# Fitting a nanobody to a hookworm protein

The target, a cystatin domain-containing protein from Ancylostoma ceylanicum: MKTLVVILALCGLAYATNCPNLSEITKEDIDNVNTVALVTVSHAKGNVYKLNYAKYFDVTKTPPPTEYEHSRTLTIECGNKLEDFDYILGCKTETIDCKFARRYDKLTPEEKKLLKIEQ

The starting nanobody: QVQLVESGGGSVQAGGSLRLSCAASGSVYSIKSMAWFRQAPGKGREGVAVILASPRYSDAVKGRFTISQDNAKNTLYLQMNSLKPEDTAMYYCAADTKLRDYGVLLNAEVYDYWGQGTQVTVSS

Folding the sequences together gives this model.
Amino acid sequence: MKTLVVILALCGLAYATNCPNLSEITKEDIDNVNTVALVTVSHAKGNVYKLNYAKYFDVTKTPPPTEYEHSRTLTIECGNKLEDFDYILGCKTETIDCKFARRYDKLTPEEKKLLKIEQ
Amino acid sequence: QVQLVESGGGSVQAGGSLRLSCAASGSVYSIKSMAWFRQAPGKGREGVAVILASPRYSDAVKGRFTISQDNAKNTLYLQMNSLKPEDTAMYYCAADTKLRDYGVLLNAEVYDYWGQGTQVTVSS
């Protein structure tokens, strides 16, 4: 009597994926995160990046921290690649669940307004 | 609410080096960027270097000067190598409490807090 093998489809079993969107930041993006920070990115190996946290933006409902770890790592789990530049990084959970990573030098005037960056 | 105190100025011959320091106190957590400016006699204040996340430099000092900071000590540094007589100036530390684009951070008009200055004199 042959054992029946049940193959379960894994569709919809994806765990939370650390895959920040690299496109233009929207107000909805900011509303969906707890932290927004200016970071310097350097590539470590593969999909792992070293981050140097320069400062936090006061643009979410969560007040920015006054003391924090400046050196952290970010693992991107979706094939998106960061460059060795400055980024605006938005996370629901720091470095674990990041929703956007936007190159600082590509910010539009509207993005700067959302981030309270003055001219 | 932010106080800045520079030190490390002095006299040096051309080709020499100096290291400037700027200690920040008071409401230091409100600081968003810090910069070095300089003023030669009869001239306006000229941007030298700024740090927001990455450092930026005026063309006159690129490759010779290095800006850095120590967050634990709330101190900004300027390492000045290969000094030239044209570097002779009063050097000022400045702090800005607003987030601004890199493109304006070497403009003296954006800074509200200034130190007293430290003199750098480079002789031939």

The site spans the target's strands around Leu38, Lys55 and Asp86, helical residues Tyr104 and Lys112, a loop containing Thr66, and the tail around Glu118. All three of the nanobody's binding loops, CDR1 to CDR3, reach it. Numbering is sequential along each chain, with no antibody scheme.

Every structure and outcome here is a computational prediction, and none comes from an assay. Each trial mutates the parent sequence, meaning the best design so far, and is compared with it.

## The binding loops across the site

Q: What does L52F do in CDR2?

A: Predicted binding is weaker. The binder's Leu52 rests against target Leu38, Lys55 and Tyr104. The bulkier phenylalanine yields no reliable model of the complex, leaving the cause unclear.

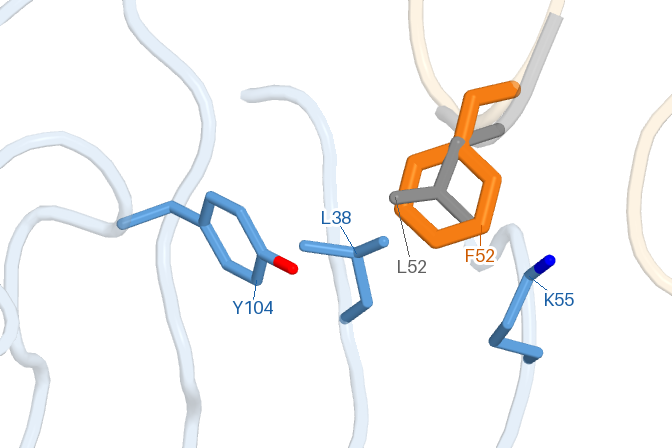
L52F beside target Leu38, Lys55 and Tyr104, with the old side chain gray, the new one orange and target residues blue. In every panel, a dashed line is a polar contact in that particular model; the text follows the consensus of the predictions, so the two can differ.

Q: How does Y29R+K98N+Y102H fare in CDR1 and CDR3?

A: The modelled interaction gets far weaker. Binder Tyr29 and Tyr102 hydrogen-bond to target Glu67 and Asp86 respectively, while Lys98 forms a salt bridge with target Glu118. Disturbing these pairings may be costly, but the variant's placement is uncertain.

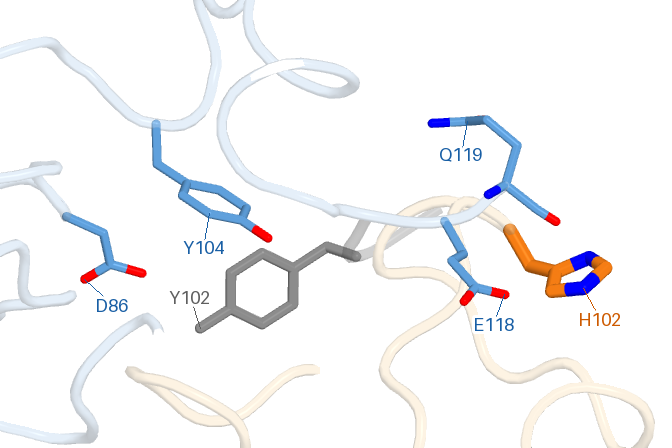
Y102H overlaid on the parent's pose, near target Asp86 and Tyr104.

Q: What about L52F+S54K+L99I, spanning CDR2 and CDR3?

A: This variant is predicted to bind far more tightly and becomes the parent sequence. Phe52 keeps contact with target Leu38 and Tyr104, and Ile99 with target Lys55, Phe57 and the Glu118 backbone. Lys54 lacks serine's hydrogen bond to target Asp86, which now pairs with binder Arg56. Since L52F alone is unfavorable, its effect appears to depend on the accompanying mutations.

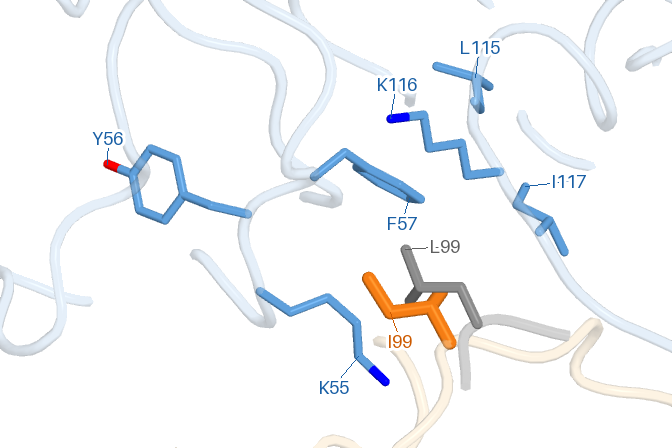
L99I among target Lys55, Phe57 and Ile117.

Q: What follows from Y29S in CDR1?

A: A weaker binder is expected. Tyr29 lies against target Thr66 and hydrogen-bonds to Glu67. Serine makes no lasting contact, probably because it is too small.

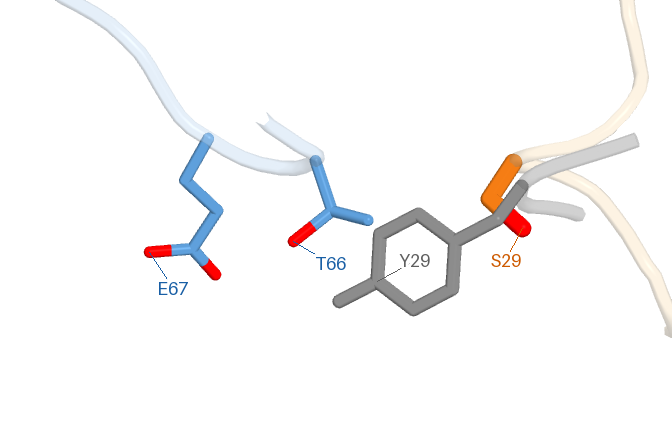
Y29S near target Thr66 and Glu67.

## Around the target's Leu38 and Lys55

Q: How does S33T+F52R+I99F compare?

A: It is predicted to bind more weakly. Thr33 loses serine's hydrogen bond to target Lys55, and Arg52 keeps target Leu38 but not Tyr104. Phe99 reaches further, to target Leu38 and Ile117, yet binder Arg56 loses its salt bridge. No single mutation can be blamed.

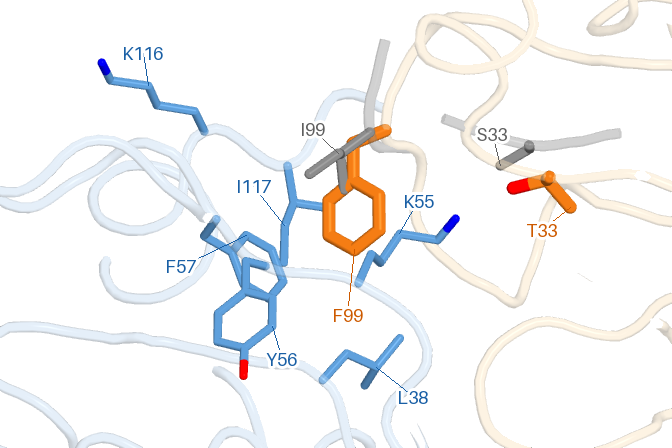
I99F and S33T with target Leu38, Lys55, Phe57 and Ile117.

Q: And F52L+K98R+I99F?

A: The modelled interaction weakens. Leu52 touches the same partners as phenylalanine, Arg98 gains a salt bridge to target Glu118, and Phe99 adds target Tyr56 and Ile117. Losses elsewhere may outweigh these gains: binder Lys32, Arg56 and Asp101 give up polar links to target Lys55, Asp86 and Tyr104 respectively.

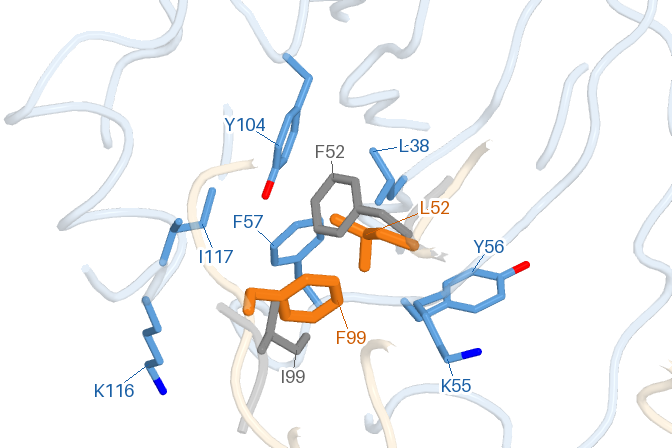
I99F and F52L with target Leu38, Lys55, Phe57 and Tyr104.

Q: What comes of F52A+R100V+Y102Q?

A: Predicted binding is much weaker, with no dependable arrangement to inspect. Alanine removes the ring that meets target Leu38 and Tyr104, valine removes a positive charge beside target Glu118, and glutamine replaces a tyrosine that only grazes Tyr104. Any of these could contribute.

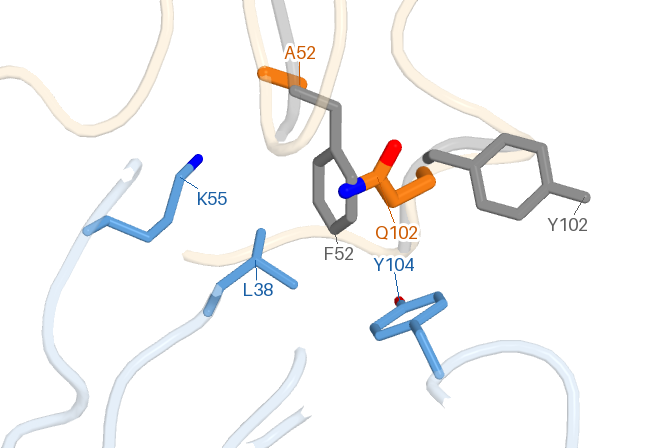
F52A and Y102Q overlaid on the parent's pose, with target Leu38, Lys55 and Tyr104.

Q: Where does K32F+F52L+K54G lead?

A: It is expected to be a far weaker binder. In the parent sequence, Lys32 makes a backbone hydrogen bond with target Lys55, Phe52 meets target Leu38 and Tyr104, and Lys54 only brushes the surface. The variant's contacts are too uncertain to interpret.

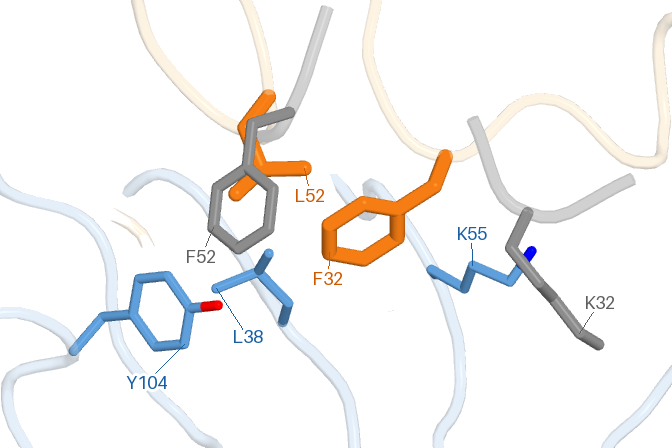
F52L and K32F near target Leu38, Lys55 and Tyr104.

Q: What does F52M do alone?

A: The modelled interaction becomes much weaker, and no convincing complex emerges. Methionine is hydrophobic but flexible, suggesting that this parent sequence relies on the ring's shape against target Leu38 and Tyr104.

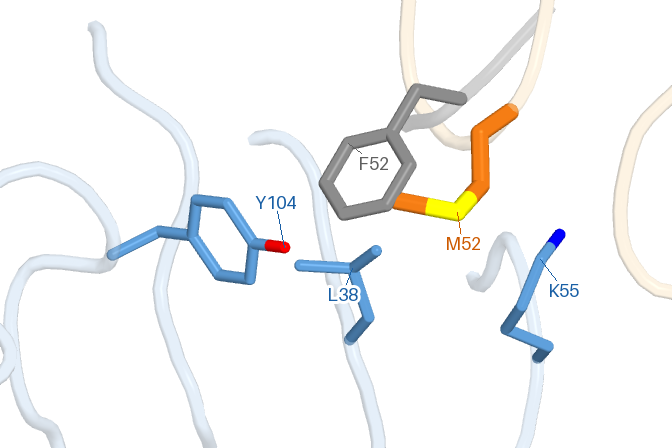
F52M beside target Leu38, Lys55 and Tyr104.

## CDR3 and the target's tail

Q: What happens with the charge reversal R100E?

A: Predicted binding weakens sharply. Arg100 lies along target Glu118 and hydrogen-bonds to the Gln119 backbone. Glutamate plausibly repels Glu118, though there is no trustworthy structure to confirm it.

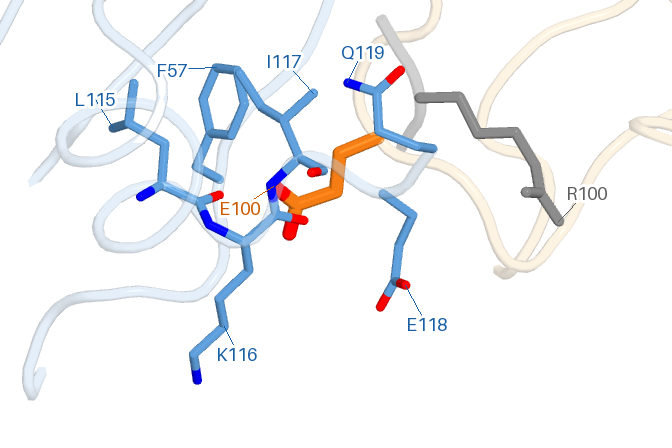
R100E overlaid on the parent's pose, near target Ile117, Glu118 and Gln119.

Q: How does V110I fare?

A: The variant is predicted to bind more weakly. Val110 just reaches target Gln119, whereas isoleucine has no steady partner. The cost may be indirect: binder Phe52 loses target Tyr104, and Ala53 loses target Thr40 and Asp86, even as Lys54 gains a salt bridge to Asp86.

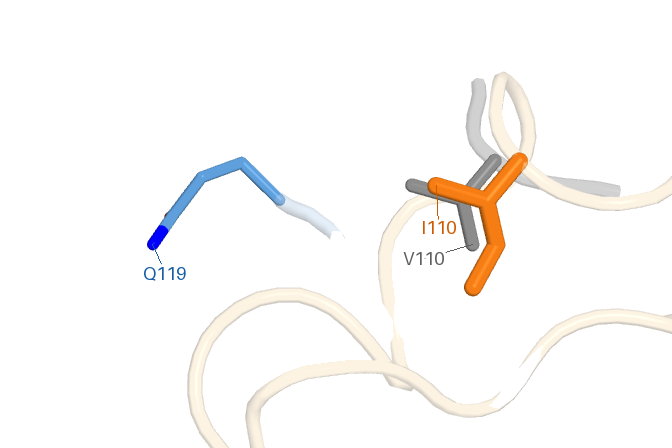
V110I near target Gln119.

Q: What about R100Y?

A: The modelled interaction gets stronger, and R100Y joins the parent sequence. Tyr100 stays against target Glu118 but drops arginine's hydrogen bond to Gln119. The ring may sit better along the tail, though no new contact explains the gain.

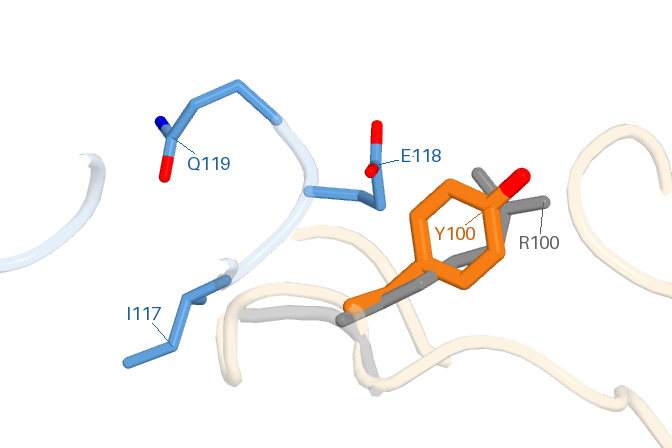
R100Y alongside target Ile117, Glu118 and Gln119.

## The edges and center of the interface

Q: What does Y29T+S33T+G103S bring?

A: This design is expected to be a stronger binder, and all three mutations carry forward. Thr29 keeps the contact with target Thr66 that serine loses, perhaps through its extra methyl group. Thr33 here retains the hydrogen bond to target Lys55, and Ser103 makes no stable target contact. These unchanged pairings leave the gain unexplained.

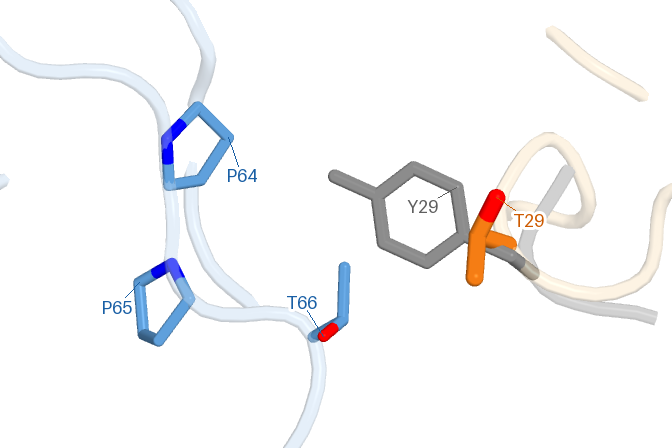
Y29T beside target Pro64, Pro65 and Thr66.

Q: How does F52I compare?

A: Predicted binding is far weaker. Ile52 leaves target Leu38 and Tyr104 and merely skims Ala54 and Lys55, despite new contacts from binder Asp101 and Tyr102. Branched near the backbone, isoleucine probably cannot fill the ring's space.

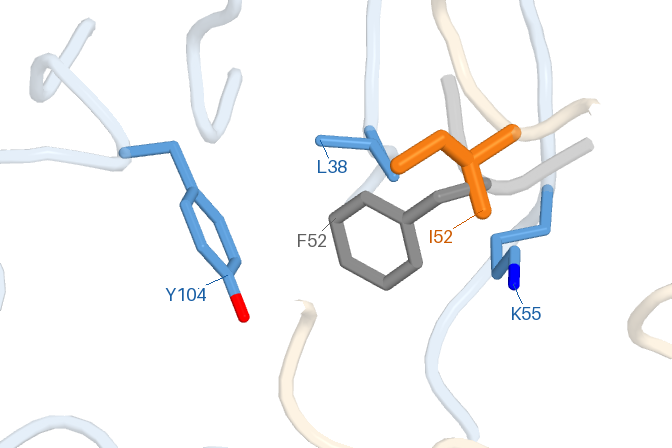
F52I with target Leu38, Lys55 and Tyr104.

Q: What follows from Y111R in CDR3?

A: The variant is predicted to bind more tightly and becomes the parent sequence. Neither side chain consistently touches the target, so the effect looks indirect. Binder Lys32 gains a hydrogen bond to the target's Tyr56 backbone, Phe52 gains a backbone hydrogen bond with target Lys55, and Asp101 settles against target Lys112.

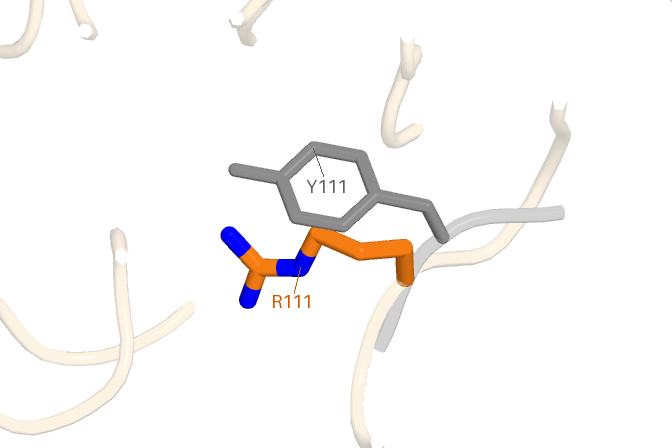
Y111R, with no target residue close enough to draw.

Q: What does the reversion Y100R do?

A: The modelled interaction gets weaker, so tyrosine stays. Arginine recovers its hydrogen bond to target Gln119, but binder Thr29 loses target Thr66, and the newly gained bonds of Lys32 and Phe52 disappear. Those distant losses may outweigh the local gain.

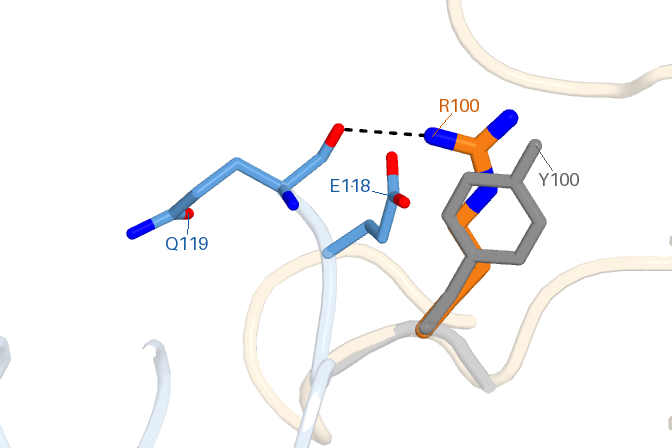
Y100R beside target Glu118 and Gln119.

## What this target wants from a binder

The best design carries Y29T+S33T+L52F+S54K+L99I+R100Y+G103S+Y111R. It is predicted to bind far more tightly than the start, through a confidently modelled interface.

Its sequence: QVQLVESGGGSVQAGGSLRLSCAASGSVTSIKTMAWFRQAPGKGREGVAVIFAKPRYSDAVKGRFTISQDNAKNTLYLQMNSLKPEDTAMYYCAADTKIYDYSVLLNAEVRDYWGQGTQVTVSS

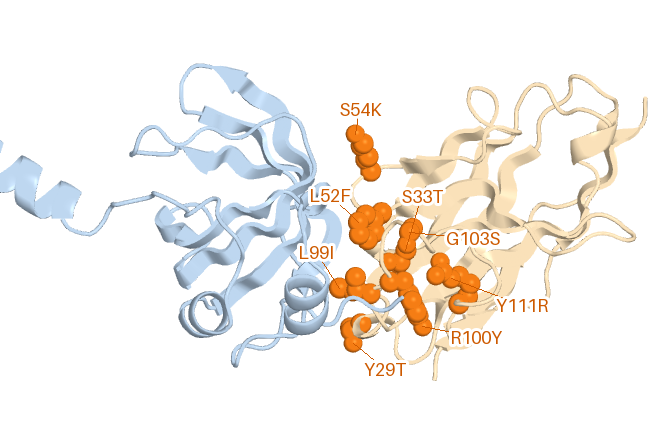
The final complex, with the target pale blue, the binder pale orange and side chains that differ from the start as orange spheres.

The predictions favor an interface carried by binder positions 52 and 99 to 102. With Lys54 and Ile99 present, position 52 wants phenylalanine against target Leu38 and Tyr104. Ile99 offers a compact hydrophobic side chain to target Lys55 and Phe57, and tyrosine is preferred at 100, along target Glu118. Binder Asp101, never varied, forms a salt bridge with target Lys112, while Tyr102 rests on target Tyr104. At the edge, position 29 seems to need enough bulk to reach target Thr66, and arginine is favored at 111 despite having no steady partner.

The predictions argue against methionine or isoleucine at 52, glutamate at 100, serine at 29 and isoleucine at 110. Phenylalanine at 99 is doubtful, though tested only in combinations. Judge each mutation across the whole interface, because a contact gained in one loop can come with losses in another.